The target is a bacterial DNA-binding protein, and the binder is a nanobody; each chain is numbered sequentially.

Target sequence: MKTVTLDVRPPADSMADFARVWKTGKAQKTARISFATPELLWRVLTEKRWELLKVLCGAGPVSIREAARRAERDVKAVHGDVTALLNAGVLDKTEDGRIVFPYEAVKVEFLLQAA

Starting design: QVQLVESGGGLVQPGGSLRLSCAASGSTLRIRARGWYRQAPGKQRELVAHIFSNGITNYADSVKGRFTISRDNAKNTVYLQMNSLKPEDTAVYYCNERPGYASAGIVTYYGEEVSWGQGTQVTVSS

Modelled complex:
Amino acid sequence: MKTVTLDVRPPADSMADFARVWKTGKAQKTARISFATPELLWRVLTEKRWELLKVLCGAGPVSIREAARRAERDVKAVHGDVTALLNAGVLDKTEDGRIVFPYEAVKVEFLLQAA
Amino acid sequence: QVQLVESGGGLVQPGGSLRLSCAASGSTLRIRARGWYRQAPGKQRELVAHIFSNGITNYADSVKGRFTISRDNAKNTVYLQMNSLKPEDTAVYYCNERPGYASAGIVTYYGEEVSWGQGTQVTVSS
Repeated sequence: MKTVTLDVRPPADSMADFARVWKTGKAQKTARISFATPELLWRVLTEKRWELLKVLCGAGPVSIREAARRAERDVKAVHGDVTALLNAGVLDKTEDGRIVFPYEAVKVEFLLQAA
Repeated sequence: QVQLVESGGGLVQPGGSLRLSCAASGSTLRIRARGWYRQAPGKQRELVAHIFSNGITNYADSVKGRFTISRDNAKNTVYLQMNSLKPEDTAVYYCNERPGYASAGIVTYYGEEVSWGQGTQVTVSS
């Protein structure tokens, strides 16, 4: 099962890990989407966008119109959410213009600590 | 499936320049990063540079200021401009593609797919 982990990490740490992974040239079993802050995560993954991701999990490439149909939402509203998620790197896009969430499961994991 | 073909290698004198190309065929997704590696005889393969689909780049310290990675999305081709070449730059240069993306405080990194080209020889010799 292809799982992506959403976490919160300082950007410098995330880029250092990316550089380390690049040095090996090897495939990685784990996929991550690291957000600089919890605030950024919540701004990108609104309630409506989270619901959209649940529709897209394991669905393979679909058109924006099909995503809207499955989510039972207005196409214009879904287009806006898809655009934001593409720009954030949460969604991906095939050459023929279909969108994909290339994961079957999402794990959200971070530590909230007292200052 | 992505197939990658490198070209542009050759023999050049120290201080010279070469431009490597890596053309991709097949479907490439937006959250894919392209990169150049090199391997000298008797040494391990090392990263040279990478570029995300949105143009953000990174370089190995040994090539910063001398090498420039770029992409032409219309041709699905990534380039490595190599200037001020030194004998230690002699190696087989490989391009690759793998999942990776960075934007505005968000970093997406790797799933399991890595695609490699066959390599192109660069020789810097006086």

Every verdict on binding given here was computed from a modelled interface, as were the structures themselves; nothing was measured.

## Positions 28, 29, 105 and 110

The first mutant combined threonine 28 to isoleucine and leucine 29 to arginine in CDR1 with glycine 105 to leucine and tyrosine 110 to asparagine in CDR3. In the starting design, Thr28 lay close to the target's Lys93 and Glu95 without firm contact, and Leu29 packed against the target's Asp92. Gly105 shared a backbone-to-backbone hydrogen bond with the target's Ala36, and Tyr110 grazed the target's Thr30 and Ala31.

Summary for the four mutations together: a predicted setback. The starting design remained the working design. The mutant could not be placed reliably, so its new contacts are unknown. Replacing the large aromatic Tyr110 with a small polar residue may have contributed, but the mutations were not separated.

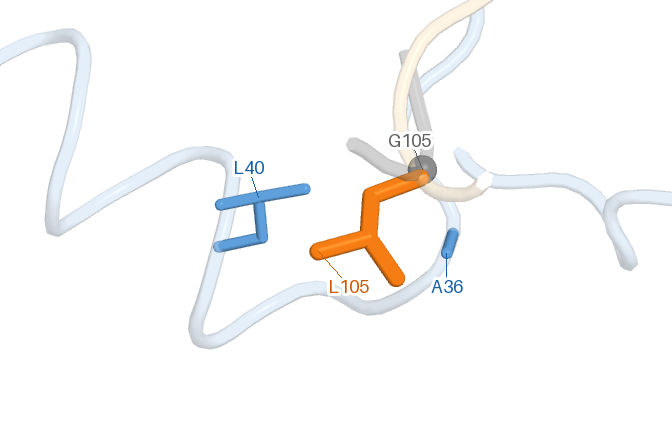
Glycine 105 to leucine near the target's Ala36 and Leu40, with the old side chain in gray, the new one in orange and the target's residues in blue. These views use one predicted model apiece and draw its polar contacts as dashes; the description keeps to bonds found in a majority of the models.

## Positions 33 and 110

Here alanine 33 in CDR1 became tyrosine, and tyrosine 110 became tryptophan. Ala33 had rested against the target's Trp22, while Tyr110 again touched Thr30 and Ala31 only lightly.

Judged against the working design, the pair was predicted to confer diminished binding to the target, and it was not carried forward. Again the model gave no dependable placement. One possible reason is size: tyrosine is much bulkier than the alanine that sat against Trp22.

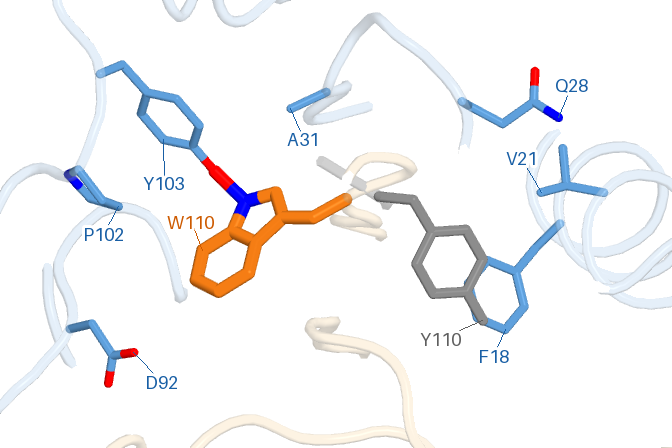
Tyrosine 110 to tryptophan, shown with target residues including Phe18, Gln28, Ala31 and Tyr103.

## Positions 30, 31, 98 and 114

This mutant carried arginine 30 to leucine and isoleucine 31 to tyrosine in CDR1, and arginine 98 to leucine and valine 114 to glutamine in CDR3. Backbone hydrogen bonds joined Arg30 to the target's Asp92 and Lys93, and Ile31 to Asp92, on which Ile31 also packed. The Arg98 side chain bonded to the backbone of Val21 and Lys26 and lay against Trp22 and Gly25. Val114 packed on Ala27.

With these mutations, the binder was predicted to bind the target about as before, and the working design stood. Leu30 kept its backbone bonds and added packing on Lys93 and Glu95. Tyr31 kept its own, packed on Leu86, Gly89 and Asp92, and bonded through its side chain to the backbone of Leu86. Leu98 retained only Trp22, and Gln114 shifted to Gly25. The larger contact surface in CDR1 may have offset the polar contacts lost with Arg98.

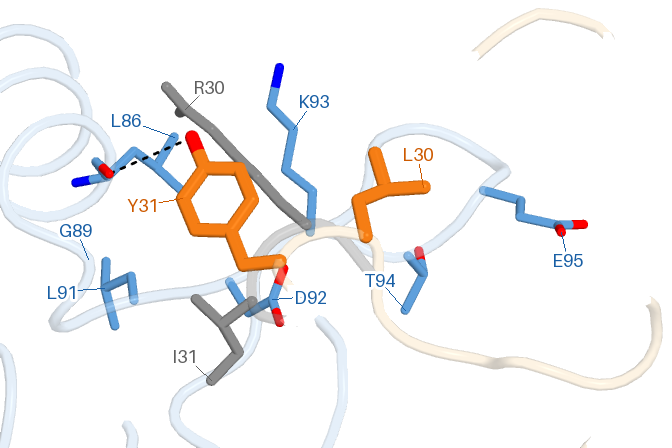
Arginine 30 to leucine and isoleucine 31 to tyrosine, beside the target's Leu86, Asp92, Lys93 and Glu95.

## Positions 98 and 101

Two CDR3 mutations were paired: arginine 98 to tyrosine and tyrosine 101 to valine. Arg98 had the contacts just described; Tyr101 packed on the target's Ala88 and Gly89.

Arginine 98 to tyrosine with tyrosine 101 to valine, on the target: a probable wash, by prediction. The working design was unchanged. Tyr98 packed on Phe18, Val21 and Trp22, whereas Val101 only skimmed Gly89. In CDR1, Arg30 gained a salt bridge with Asp92, but backbone bonds from residues 30 and 31 to that aspartate disappeared. Aromatic packing by Tyr98 may have made up for the arginine's lost hydrogen bonds.

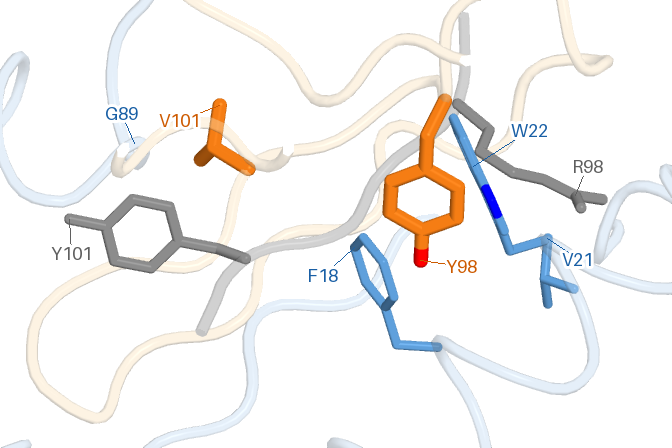
Arginine 98 to tyrosine and tyrosine 101 to valine, with the old binder laid onto the new pose, near the target's Phe18, Val21, Trp22 and Gly89.

## Positions 28 and 111

Threonine 28 to isoleucine returned, now with glycine 111 to alanine in CDR3. Thr28 made little contact with Lys93 and Glu95; Gly111 held a backbone-to-backbone hydrogen bond with the target's Gln28.

Summary for the pair: a setback, as predicted by the model. Neither mutation was kept. No trustworthy pose emerged, and the known contacts do not explain why such modest changes should cost so much.

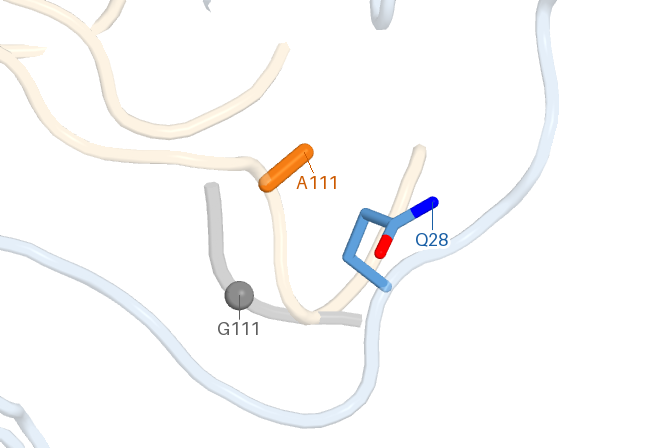
Glycine 111 to alanine beside the target's Gln28.

## Positions 28, 31, 101 and 109

Threonine 28 to leucine, isoleucine 31 to valine, tyrosine 101 to glutamine and tyrosine 109 to tryptophan were made together. Residues 28, 31 and 101 began with the contacts already given. Tyr109, in CDR3, hydrogen-bonded to the target's Arg9, packed on Phe18 and Arg32, and paired with Arg32 backbone to backbone.

Judged against the working design, this mutant was predicted to confer no change in binding to the target, so nothing was carried forward. Leu28 packed on Asp92 and Val100, and Val31 kept its backbone bond to Asp92. Gln101 merely brushed Gly89. Trp109 preserved the backbone pairing and spread over Phe18, Val21, Gln28 and Arg32. That broader aromatic packing may have balanced the weaker contact at position 101.

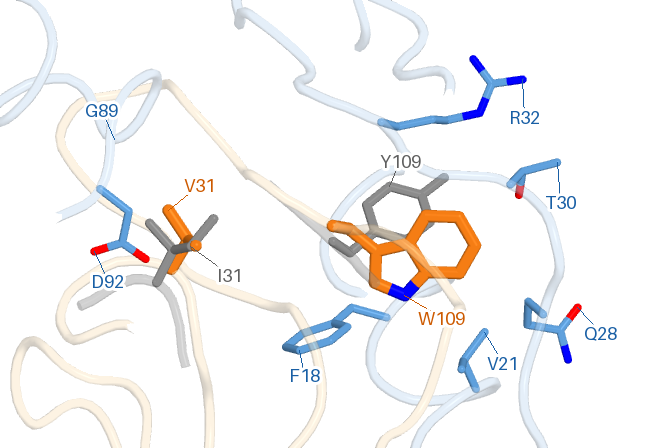
Tyrosine 109 to tryptophan and isoleucine 31 to valine, with the target's Phe18, Gln28, Arg32 and Asp92 among the residues drawn.

## Positions 28, 30, 31 and 105

This mutant joined threonine 28 to isoleucine, arginine 30 to leucine and isoleucine 31 to tyrosine with glycine 105 to phenylalanine. The first three sites faced the target's Asp92, Lys93 and Glu95; Gly105 had its backbone bond to Ala36.

With these mutations, the binder was predicted to bind the target more avidly, and all were carried into a new working design. Ile28 packed on Glu95, Leu30 on Lys93 and Thr94, and Tyr31 on Leu86 and Asp92, with the CDR1 backbone bonds intact. Phe105 kept its bond to Ala36. Elsewhere, Glu113 formed a salt bridge with the target's Lys2. Larger hydrophobic side chains in CDR1 probably helped, though Leu30 and Tyr31 had already appeared in a neutral mutant with other partners, so the gain cannot be assigned to any one mutation.

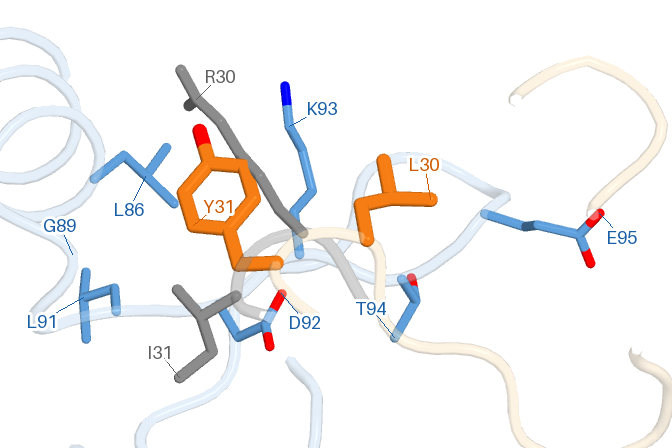
Arginine 30 to leucine and isoleucine 31 to tyrosine, with the target's Leu86, Asp92, Lys93 and Thr94 among the residues drawn.

## Positions 58 and 101

Asparagine 58 to glycine, in CDR2, accompanied tyrosine 101 to arginine. Asn58 had no steady contact with the target. Tyr101 now bonded through its side chain to the backbone of Asn87 and packed on Ala88 and Gly89.

Asparagine 58 to glycine with tyrosine 101 to arginine, on the target: a probable improvement, by prediction. Both entered the working design. Gly58 still touched nothing. Arg101 bonded to the backbone of Leu86 and packed on Gly89, while the binder's Leu47 gained a backbone-to-backbone bond with Lys23. These exchanges are too small to explain the gain clearly, and the two mutations were never separated.

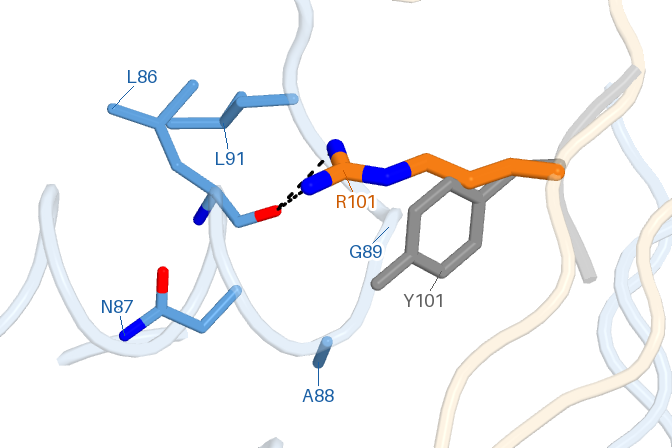
Tyrosine 101 to arginine near the target's Leu86, Asn87, Ala88 and Gly89.

## Positions 104 and 114

Alanine 104 to aspartate and valine 114 to leucine both fell in CDR3. Ala104 sat near the target's Leu40 with slight contact, and Val114 packed on Ala27.

Summary for the pair: a setback, in the model's prediction. The working design was retained. Asp104 made no steady contact, and Leu114 moved to Gly25 and Lys26. Phe105 also lost its packing on Val44. A charged aspartate was probably poorly suited to a site beside hydrophobic Leu40.

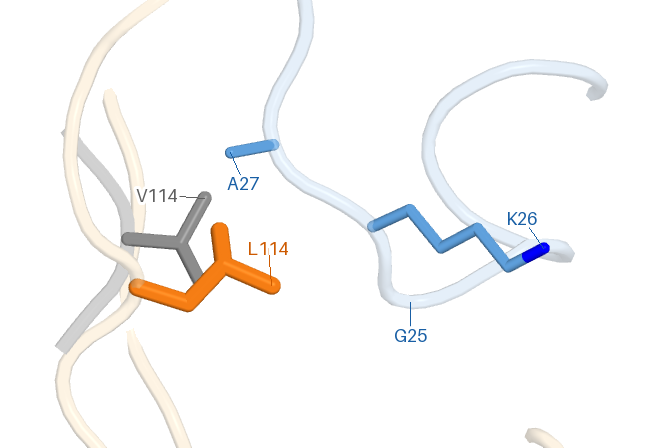
Valine 114 to leucine beside the target's Gly25, Lys26 and Ala27.

## Positions 28, 32, 109 and 112

The mutations were isoleucine 28 to asparagine, arginine 32 to leucine, tyrosine 109 to arginine and glutamate 112 to isoleucine. The binder's Arg32, in CDR1, formed a salt bridge with the target's Asp92. Glu112 packed on Lys29 and Thr30; Ile28 and Tyr109 were only lightly engaged.

Judged against the working design, this mutant was predicted to confer greatly diminished binding to the target, and it was dropped. Leu32 touched nothing steadily, Arg109 made only loose contacts, and Ile112 moved to Lys2 and Ala31. Tyr31 also lost its backbone bond to Asp92. An uncharged leucine cannot replace arginine's salt bridge, a likely part of the loss.

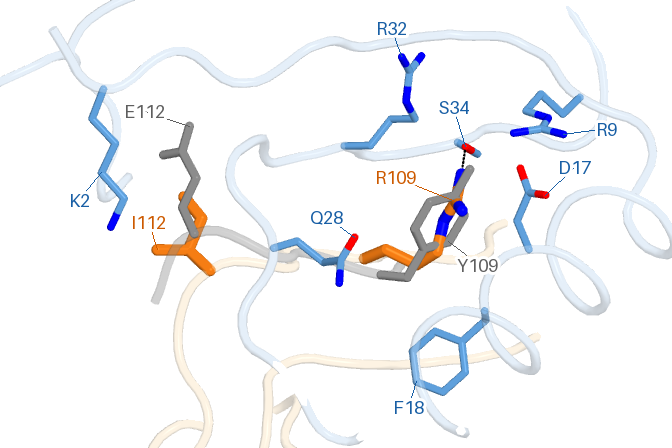
Tyrosine 109 to arginine and glutamate 112 to isoleucine, with the target's Lys2, Arg9, Phe18 and Arg32 among the residues drawn.

## Positions 28, 29, 101 and 106

Isoleucine 28 reverted to threonine, alongside leucine 29 to isoleucine, arginine 101 to isoleucine and isoleucine 106 to methionine. Leu29 had packed on the target's Asp92, Thr94 and Val100, and Arg101 had bonded to the backbone of Leu86. Ile106 nestled among Ile33, Phe35, Ala88 and Gly89.

With these mutations, the binder was predicted to bind the target far less avidly, and the working design held. Ile29 barely met Asp92 and Lys93, Ile101 lost contact altogether, and Met106 gave up Ile33. Leu30 lost its backbone bond to Lys93. Isoleucine's inability to form Arg101's side-chain hydrogen bond may have contributed.

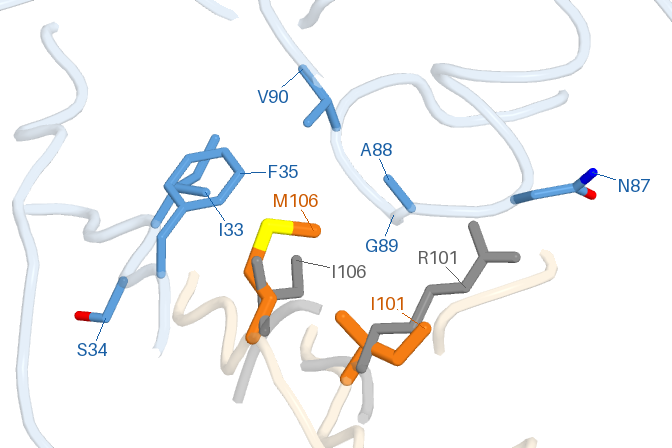
Isoleucine 106 to methionine and arginine 101 to isoleucine, with the target's Ile33, Phe35, Ala88 and Gly89 among the residues drawn.

## Positions 28, 96, 109 and 113

This mutant carried isoleucine 28 to glutamate, asparagine 96 to histidine, tyrosine 109 to arginine and glutamate 113 to aspartate. Ile28 lay near Glu95, Asn96 near Gly25 and Tyr109 near Arg32, all loosely. Glu113 held its salt bridge with Lys2.

The four mutations on the target: a probable and severe impairment, by prediction. None was adopted. Asp113 preserved the salt bridge, His96 packed on Trp22, and Arg109 reached Ile33 and the backbone of Gly89. Glu28 paired with Glu95 through the backbone, but Leu30 lost its backbone bond to Asp92. Placing one acidic side chain near another, Glu28 beside Glu95, was probably unfavorable.

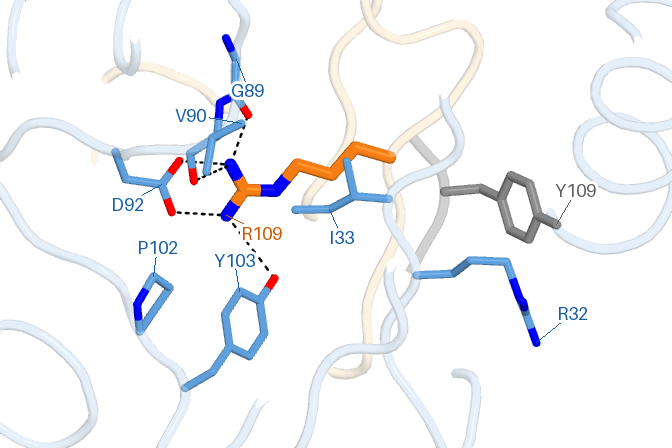
Tyrosine 109 to arginine, with the target's Arg32, Ile33, Gly89 and Asp92 among the residues drawn.

## Positions 30, 98, 109 and 110

Leucine 30 to isoleucine, arginine 98 to valine, tyrosine 109 to arginine and tyrosine 110 to lysine were combined. Leu30 had its backbone bonds to Asp92 and Lys93 and packed on Lys93, Thr94 and Glu95. Arg98 packed on Trp22, Tyr110 packed on the target's Arg32, and Tyr109 grazed that same arginine.

Summary for the four: a large setback, by prediction, leaving the working design in place. The model could not settle on a pose. New positive charges at 109 and 110, close to the target's Arg32, may have been repelled.

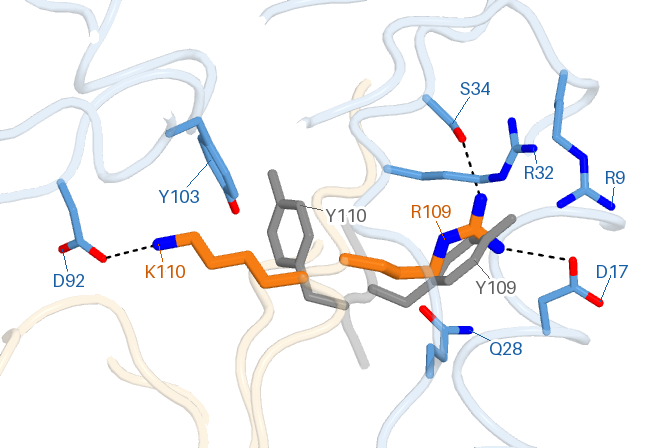
Tyrosine 109 to arginine and tyrosine 110 to lysine, with the target's Arg9, Asp17, Arg32 and Asp92 among the residues drawn.

## Positions 32 and 110

Arginine 32 to proline was paired with tyrosine 110 to asparagine. The binder's Arg32 supplied the salt bridge to Asp92, and Tyr110 packed on the target's Arg32.

Judged against the working design, the pair was predicted to confer much diminished binding to the target, and it was set aside. No reliable contacts could be read. Proline has no charge with which to engage Asp92, which may account for part of the loss.

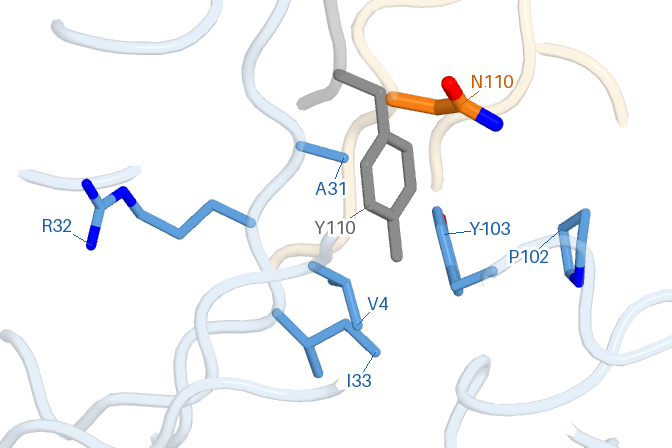
Tyrosine 110 to asparagine, with the target's Ala31, Arg32, Pro102 and Tyr103 among the residues drawn.

## Positions 30, 98, 101 and 111

The mutations were leucine 30 to tyrosine, arginine 98 to tryptophan, arginine 101 to phenylalanine and glycine 111 to tyrosine. Leu30 and Arg98 had the contacts given above, Arg101 bonded to the backbone of Leu86, and Gly111 paired with Gln28 backbone to backbone.

With these mutations, the binder was predicted to bind the target far less avidly, and the working design was kept. The pose was again unreliable. A bulky tyrosine in place of Gly111 may have crowded the backbone pairing with Gln28.

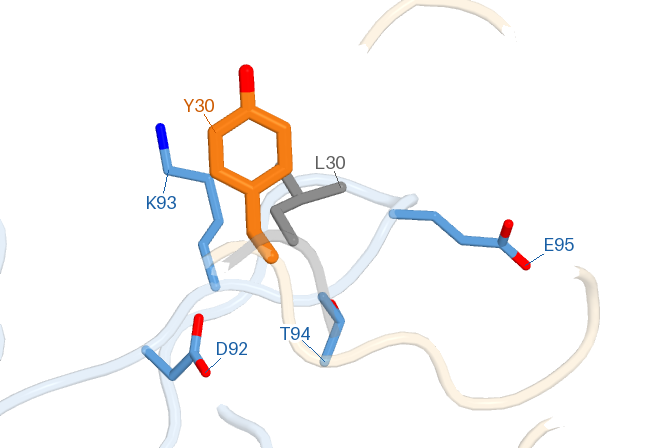
Leucine 30 to tyrosine near the target's Asp92, Lys93, Thr94 and Glu95.

## The overall best design

The best design was the mutant that added glycine 58 and arginine 101 to isoleucine 28, leucine 30, tyrosine 31 and phenylalanine 105. It was predicted to be far better than the starting design, with moderate confidence in its modelled interface.

Final design: QVQLVESGGGLVQPGGSLRLSCAASGSILLYRARGWYRQAPGKQRELVAHIFSNGITGYADSVKGRFTISRDNAKNTVYLQMNSLKPEDTAVYYCNERPGRASAFIVTYYGEEVSWGQGTQVTVSS

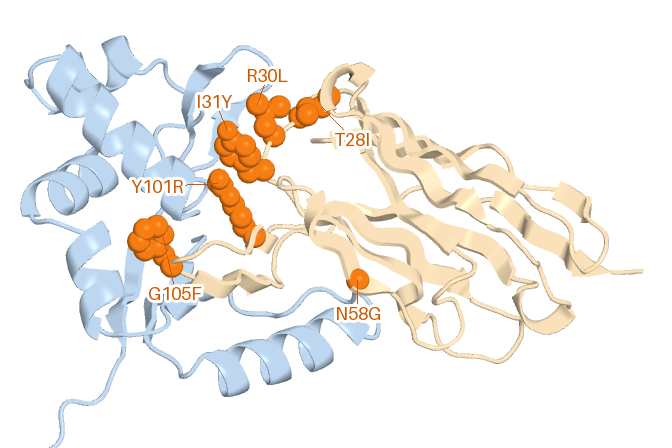
The whole final complex, with the target in pale blue, the binder in pale orange and the side chains that differ from the start as orange spheres.

## What this target wants from a binder

The predictions favor a hydrophobic CDR1 with one positive charge. Leu29, Leu30 and Tyr31 cover the target around Leu86 and Asp92 to Glu95, while backbone bonds from residues 30 and 31 hold Asp92 and Lys93. Arg32 should stay positive to pair with Asp92; both mutants that lost it fared far worse, though other mutations were present. Isoleucine 28 belongs to the best design but also appeared in two setbacks, so its value depends on context. An acidic residue there is best avoided.

In CDR3, Phe105 and Ile106 supply hydrophobic packing around Leu40, Val44, Phe35 and Ala88, and Val107 packs on Ser14 and Met15. Aspartate at 104 is a doubtful choice. Arg101 suits the backbone of Leu86, whereas isoleucine and phenylalanine there accompanied large losses. Position 98, against Trp22, is less clear: leucine and tyrosine occurred in neutral mutants, valine and tryptophan in much poorer ones.

Near the target's Arg32, the predictions favor aromatic residues at 109 and 110 over positive ones. Tryptophan 109 occurred in a neutral mutant, but arginine 109 accompanied a large loss each time. Every mutant altered at Tyr110 fared worse, even with tryptophan. Gly111 is best left alone, and acidic residues at 112 and 113 suit the nearby Lys29 and Lys2. Because most mutations were tested in groups, these are preferences to test, not settled rules.